# Fitting a minibinder to the surface of a heme peroxidase

A surface that mixes aromatic rings, aliphatic side chains, exposed backbone and charged groups poses a chemical problem: a binder has to cover the nonpolar patches without leaving buried polar groups unpaired. The target here, a heme peroxidase from Micrococcaceae (possibly a single domain of it), presents such a site to a 64-residue minibinder. All structures are computed models of the complex, and all outcomes are predictions drawn from them.

Target sequence: MSATISDLDRLLVAIAAIPTPWKEWPGGYPGRLDLALVDAVMSIRFRYGRERKDGSWTGARGAVLRYQAYSDHVAPAEKMKNLANQDPIALERILNRQKVHSGKTKACAIVEAAQRFLAIDVTEPAHLRPDDAEHRAQYTGVSGLGPVTWEYFTMLLSHDGVKADTWIRRFVERSVQRNVSSDEAGALIKEAANKLDVRETKLDYAVWNYASTTRLETMPKLS

Starting binder sequence: MTYYEEFLLRQARIMLQYMDYGSPGAIALRSLLAEYAAISSDDDDALDAIFDDLDDALYEYGDE

Predicted complex (target, then binder):
Amino acid sequence: MSATISDLDRLLVAIAAIPTPWKEWPGGYPGRLDLALVDAVMSIRFRYGRERKDGSWTGARGAVLRYQAYSDHVAPAEKMKNLANQDPIALERILNRQKVHSGKTKACAIVEAAQRFLAIDVTEPAHLRPDDAEHRAQYTGVSGLGPVTWEYFTMLLSHDGVKADTWIRRFVERSVQRNVSSDEAGALIKEAANKLDVRETKLDYAVWNYASTTRLETMPKLS
Amino acid sequence: MTYYEEFLLRQARIMLQYMDYGSPGAIALRSLLAEYAAISSDDDDALDAIFDDLDDALYEYGDE
């Protein structure tokens, strides 16, 4: 009787072949639900920004940094409650006057979303469940906030959530040498990340980057 | 390219896997991705414009 190499073991071998250092997700706000929300909304139709000679930043990054400095000064605890209690007009002076997709200002959308999360006791990253329809609806129920920036918001919290796209699914299929669904590929990536003691977001990004840049072919259908 | 922009491209490609091929959203997203591919990496104004359009399309069709 021969030992059978598991799907996880095959996937780990394939991951080990990805050139190091991996292209890295530059990080998010794993301890700051409020900053992740501000970043996700400020990113809408906006440039990331550039550093000025005086060390300040333009763009979405500049807006987030200004809010972070303000929030760190005035609200040493209860960061999300502080955001939910902002006067939107005052928040515009910290952020800017830009609008989301519905004509509502970004500041107004941020405060409204924060209020909706506060109302269901979602005030810390550990409270937010990326796959929970009620949590998603608190964000997407704000006019001008949609499901795509919801996904970005949750990604900025470094929450582990894997729904494999075409490239990640192709990588897993070729690793295990059988067809897999997107859900199954996601589950295997989650197991691999746990085994490697790395965050899923880091592994997910590395696999996606490798598969897409090497243009992996779809695994032939096995029946 | 910023991290958000990379994210938008990834999301567009994911959505295209699940959308009906001829749906208005799929047509819009394929057109935007094709236009993006033709833009020089040095053309900041064109890149900003295409990512604004992609952001708008993903908002409009994000539930399809």

The binder meets the target mainly through helices 1 and 3. Each mutant is made from, and compared with, the parent sequence, meaning the best design up to that point.

## The contact helices and the N-terminal loop

The first mutant combines Arg10 to Phe with Tyr59 to Val. Binder Arg10 forms salt bridges with target Asp165 and Asp204 and lies against Trp208, while binder Tyr59 covers target His101 and the loop from Gly144 to Gly146, hydrogen bonding to the Gly144 backbone. The result is a large predicted loss. No reliable binding pose emerges. Both edits remove polar groups that had partners, so either could be responsible.

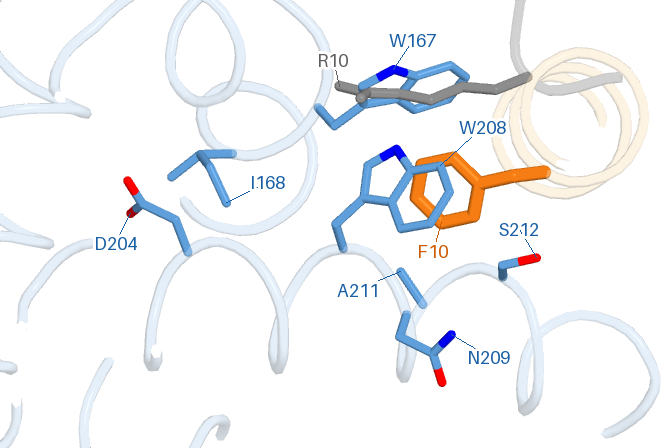
Binder Arg10 to Phe near target Asp204 and Trp208, with the old side chain in gray, the new one in orange and target residues in blue. Here and below, any dashes link polar atoms that lie close in one sampled model; only those that persist from model to model count as bonds in the text.

Thr2 to Ser trims a methyl group from a binder loop residue that rests on target Tyr48. Predicted affinity rises, and Ser2 enters the parent sequence. Serine touches the same tyrosine, so the contacts do not explain the gain.

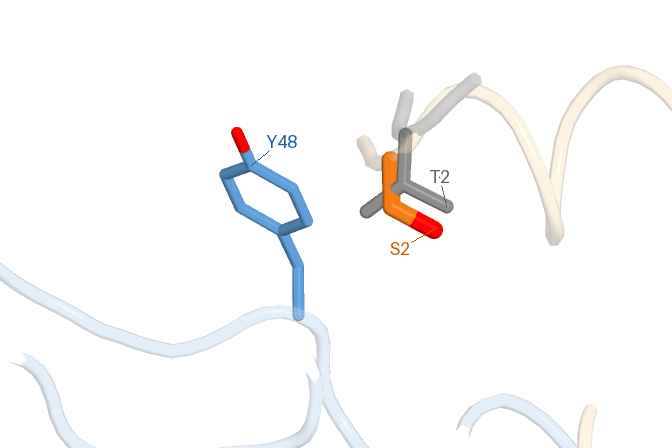
Binder Thr2 to Ser beside target Tyr48.

In helix 3, Asp55 to Phe replaces a carboxylate that sits against target Ile44, Arg45 and His101, hydrogen bonding to His101 and the Arg45 backbone. The calculation strongly disfavors this mutant. The ring reaches target Ile44, Arg45 and Val148, but the binder shifts: its Tyr4 leaves target Ile44, its Gln11 leaves target Val148, and its Tyr59 loses the bond to the target backbone. This spot probably needs a compact hydrogen bond acceptor.

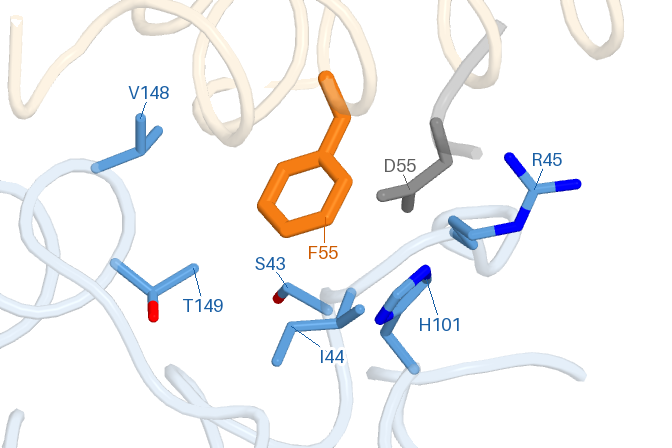
Binder Asp55 to Phe among target Ile44, Arg45, His101 and Val148.

Gln17 to Trp and Tyr18 to Phe alter helix 1 residues that have no persistent target contact in the parent sequence. Together they are expected to enhance affinity, and both are carried forward. Trp17 only grazes target Arg215 and Glu217, and Phe18 finds no partner, but binder Arg10 now meets target Ser212 and binder Ile14 meets target Trp167. The helix may be better seated, although neither edit can be credited alone.

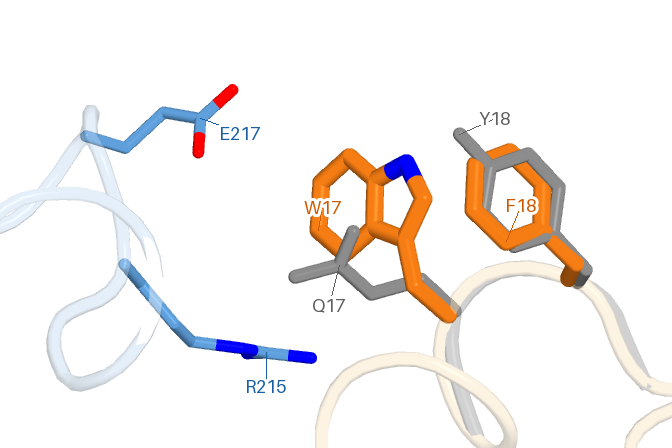
Binder Gln17 to Trp and Tyr18 to Phe with target Arg215 and Glu217, the old binder overlaid on the new pose.

## The aromatic face of helix 1

Phe7 to Tyr is paired with Leu58 to Ile. Binder Phe7 nestles among target Val148, Glu151, Tyr152 and Met155, and binder Leu58 also touches that valine. Predicted affinity falls sharply, and the model cannot place the binder with confidence. Burying a new hydroxyl may be costly, or the β-branched isoleucine may disturb helix 3.

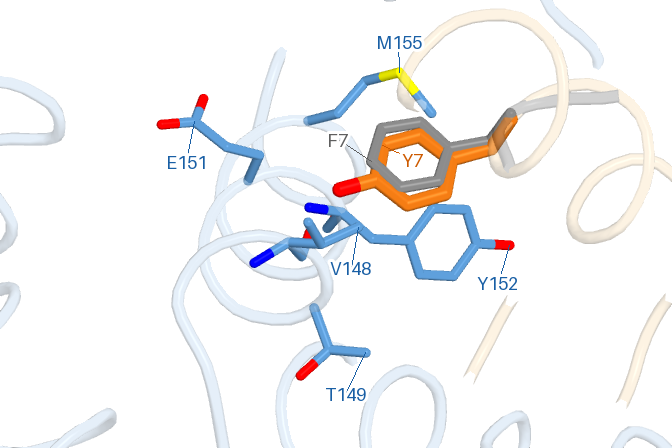
Binder Phe7 to Tyr, overlaid on the earlier pose, with target Val148, Glu151, Tyr152 and Met155.

Another mutant carries Tyr4 to Thr and Gln11 to Met. The binder's tyrosine fits against target Ser43, Ile44, Thr149 and Tyr152, and its glutamine against target Val148. A large loss is predicted. The binder adopts a different pose, with Thr4 touching target Tyr48 and bonding to the Gly49 backbone, and Met11 lying on target Tyr152. Loss of the ring may have freed the helix to move, though the methionine could contribute.

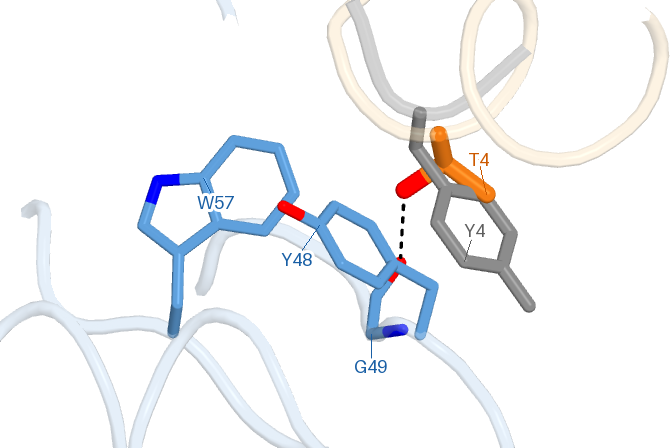
Binder Tyr4 to Thr with target Tyr48, Gly49 and Trp57, the old binder overlaid on the new pose.

Tyr4 to Gln changes only the binder ring lodged between target Ile44 and Tyr152. Predicted affinity is far lower, with no dependable pose. Glutamine can hydrogen bond but lacks a broad, rigid face, which suggests that ring packing matters here.

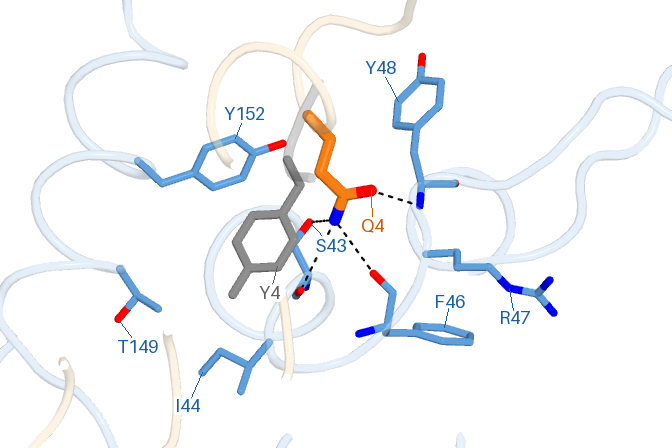
Binder Tyr4 to Gln among target Ser43, Ile44, Thr149 and Tyr152.

Tyr3 to Phe comes with Phe18 to Tyr, a return to the starting residue. Binder Tyr3 contacts target Trp25, Pro26 and Tyr205, hydrogen bonding to the last, while binder Phe18 has no stable partner. This mutant is favored by the calculation and becomes the parent sequence. Phe3 keeps target Trp25 and Pro26 and exchanges Tyr205 for Tyr152 and Met155, and binder Tyr18 hydrogen bonds to target Arg170. Better nonpolar burial, the new bond or both may account for the gain.

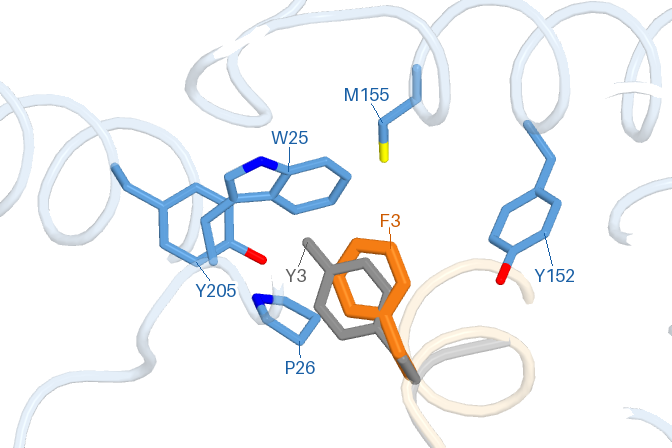
Binder Tyr3 to Phe among target Trp25, Pro26, Tyr152, Met155 and Tyr205.

## The nonpolar center and its polar neighbors

Glu6 to Lys and Asp52 to Gly each replace an acid. In the parent sequence, Glu6 forms a salt bridge with target Lys23, and Asp52 forms one with target Arg45. The pair is expected to reduce affinity greatly. Lys6 rests on target Trp208, and Gly52 scarcely reaches target Arg45. Binder Arg10 trades target Ser212 for a bridge to Asp165, and binder Asp55 loses its packing against target His101. The broken ion pairs are a likely cause, and glycine may also loosen helix 3.

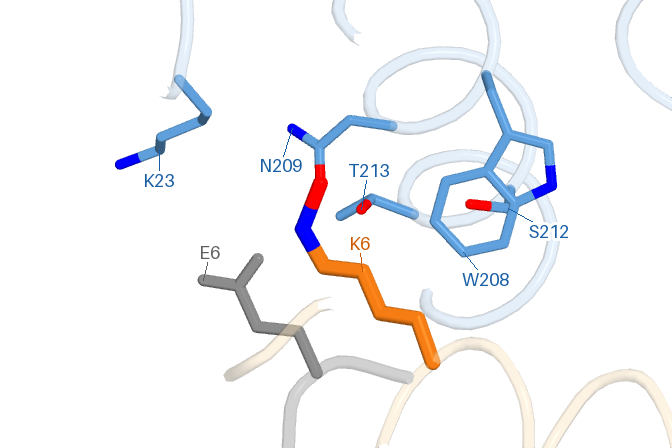
Binder Glu6 to Lys near target Lys23, Trp208 and Asn209.

Phe7 to Met puts a flexible nonpolar chain where the binder's ring meets target Val148, Glu151, Tyr152 and Met155. Predicted affinity drops steeply. The pose shifts, and methionine retains only Val148 and Tyr152 of those partners. Hydrophobicity alone seems insufficient without the shape of the phenyl ring.

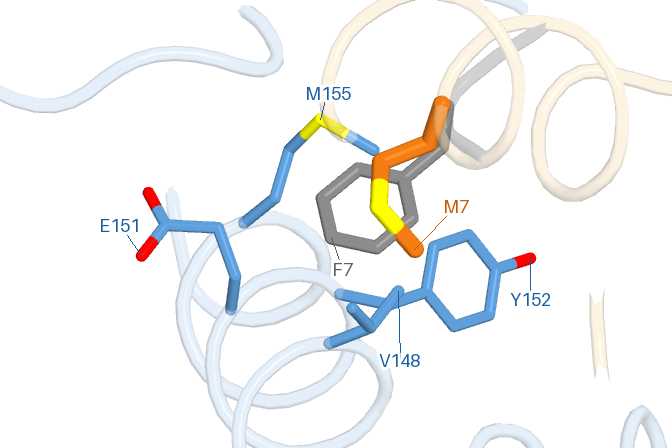
Binder Phe7 to Met with target Val148, Glu151, Tyr152 and Met155.

Phe3 to Ala and Glu6 to Ala shorten both the ring that lies on target Trp25, Pro26, Tyr152 and Met155 and the acid paired with target Lys23. The predicted loss is large. Both alanines make only glancing contact, and the effect extends to helix 3, where Asp55 no longer packs against target His101 and Tyr59 loses target Leu145 and the Gly144 bond. Lost packing and lost charge pairing are both plausible causes.

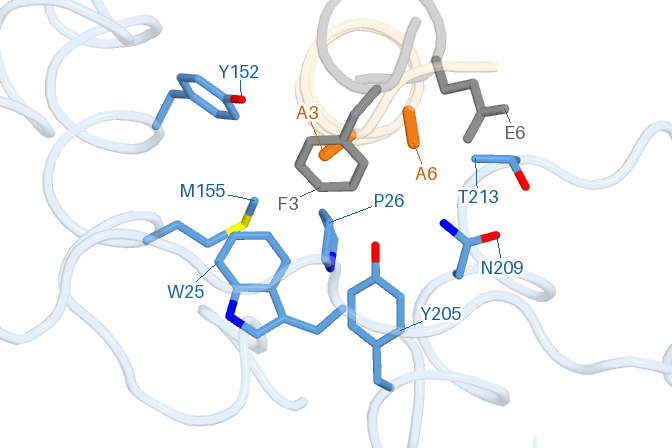
Binder Phe3 to Ala and Glu6 to Ala near target Trp25, Tyr152, Tyr205 and Asn209.

Gln11 to Arg lengthens a binder side chain that touches target Val148 and gives it a positive charge. The edit is heavily disfavored by the calculation. The binder docks differently, its arginine lying against target Ser43 and Tyr152 and bonding to the Ser43 backbone. The original arrangement probably cannot house so long a charged group.

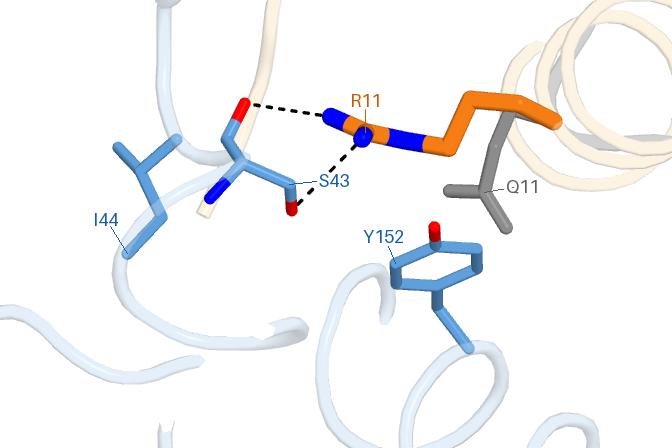
Binder Gln11 to Arg with target Ser43, Ile44 and Tyr152, the old binder overlaid on the new pose.

Tyr4 to Phe removes the hydroxyl from the ring beside target Ser43, Ile44, Thr149 and Tyr152, while Asp52 to Ala removes a carboxylate paired with target Arg45. Predicted affinity is lower, though by less than for the other mutants at position 4. Phe4 keeps its neighbors except target Ile44, which binder Asp55 also loses, and Ala52 touches target Arg45 without a salt bridge. Keeping a ring may limit the damage, but the cost cannot be divided between the edits.

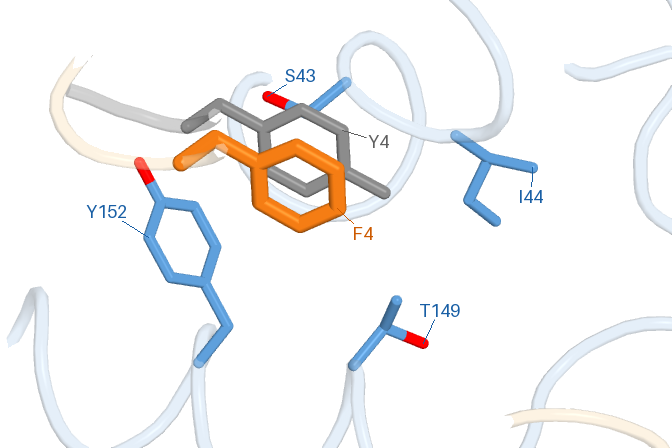
Binder Tyr4 to Phe with target Ser43, Ile44, Thr149 and Tyr152.

## The charged flanks

Asp44 to Arg and Asp56 to Glu both lie in helix 3. Binder Asp44 pairs with target Arg50, and binder Asp56 pairs with target Arg45 while hydrogen bonding to His101. Predicted affinity falls far below that of the parent sequence, and no trustworthy pose is found. Repulsion from target Arg50 is a reasonable explanation, although the longer glutamate could also misplace its carboxylate.

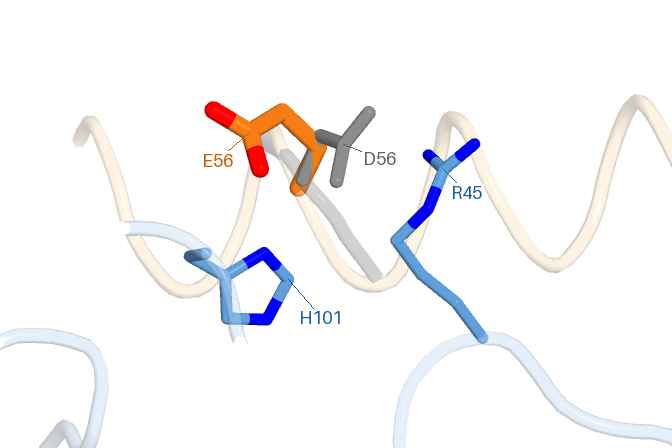
Binder Asp56 to Glu, overlaid on the earlier pose, with target Arg45 and His101.

Arg10 to Met is combined with Tyr59 to His. In the current parent sequence, Arg10 lies along target Trp208, Ser212 and Thr213, and Tyr59 covers target His101 and the Gly144 loop. The calculation gives a large loss and leaves the binder's placement uncertain. Histidine may be too short to reach the target backbone, but as in the first mutant, the effects of positions 10 and 59 cannot be separated.

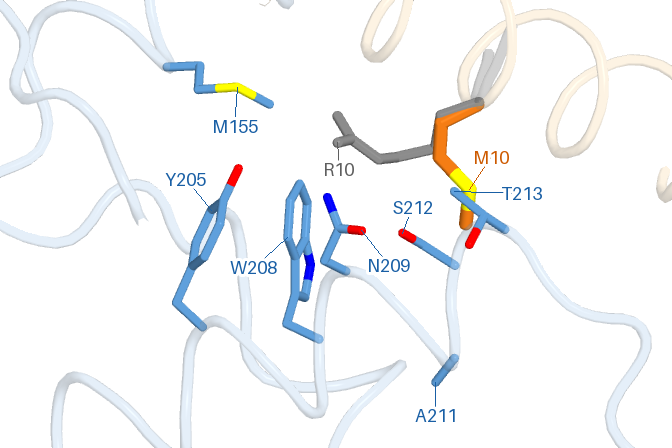
Binder Arg10 to Met, overlaid on the earlier pose, with target Trp208, Ser212 and Thr213.

Glu6 to Lys now appears alone, reversing the binder charge that pairs with target Lys23. It is expected to reduce affinity severely. Lys6 touches target Trp208 and bonds to Asn209. Binder Arg10 leaves target Ser212 and joins binder Arg13 on target Trp167, while binder Trp17 reaches target Thr166. These contacts apparently cannot replace the salt bridge, and this edit produces a large predicted loss even with binder Asp52 intact.

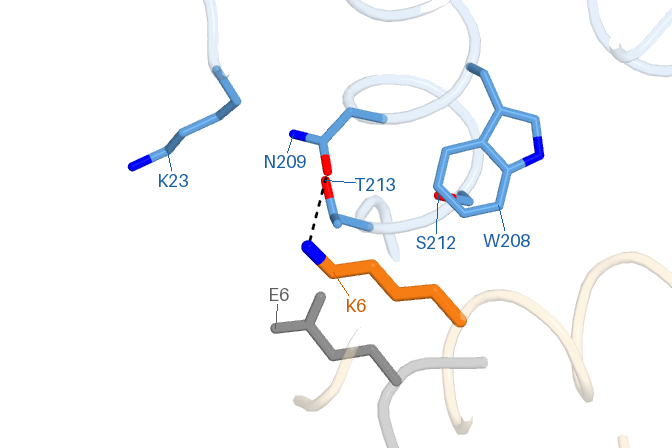
Binder Glu6 to Lys with target Lys23, Trp208, Asn209 and Ser212.

Arg10 to Ile and Asp63 to Trp replace the binder arginine beside target Trp208, Ser212 and Thr213 and the loop aspartate paired with target Arg136. Predicted affinity is much lower. In a different pose, Ile10 meets target Trp25, Tyr152, Met155 and Trp208, while Trp63 takes over the target patch that held binder Tyr4. The added nonpolar groups may encourage a competing arrangement, though neither edit is tested alone.

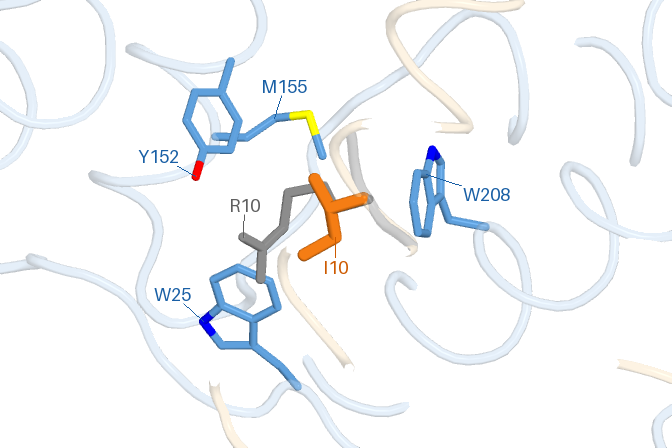
Binder Arg10 to Ile with target Trp25, Tyr152, Met155 and Trp208, the old binder overlaid on the new pose.

## The whole interface

The best design carries Thr2 to Ser, Tyr3 to Phe and Gln17 to Trp, with position 18 back at tyrosine. Its modeled interface is confident, and its predicted affinity is far higher than that of the start.

Final binder sequence: MSFYEEFLLRQARIMLWYMDYGSPGAIALRSLLAEYAAISSDDDDALDAIFDDLDDALYEYGDE

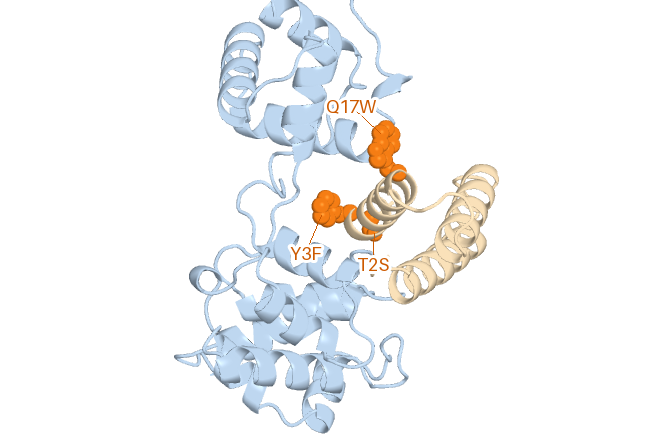
The final complex, with the target in pale blue, the binder in pale orange and side chains that differ from the start as orange spheres.

The predictions favor an aromatic cluster on binder helix 1, with Phe3, Tyr4 and Phe7 gathered around target Tyr152. Single edits support the rings at positions 4 and 7, along with an acid at binder position 6 facing target Lys23 and a compact acceptor, binder Asp55, beside target Arg45 and His101. Serine is preferred to threonine at binder position 2.

Evidence from paired edits is less specific. It is consistent with keeping binder Arg10, Trp17, Tyr18 and Tyr59, as well as the aspartates at 44, 52, 56 and 63 that face the target's arginines. The calculations disfavor replacing the central rings with small or flexible side chains, removing or reversing the paired acidic charges, and placing arginine at binder position 11 or a bulky nonpolar ring at 55.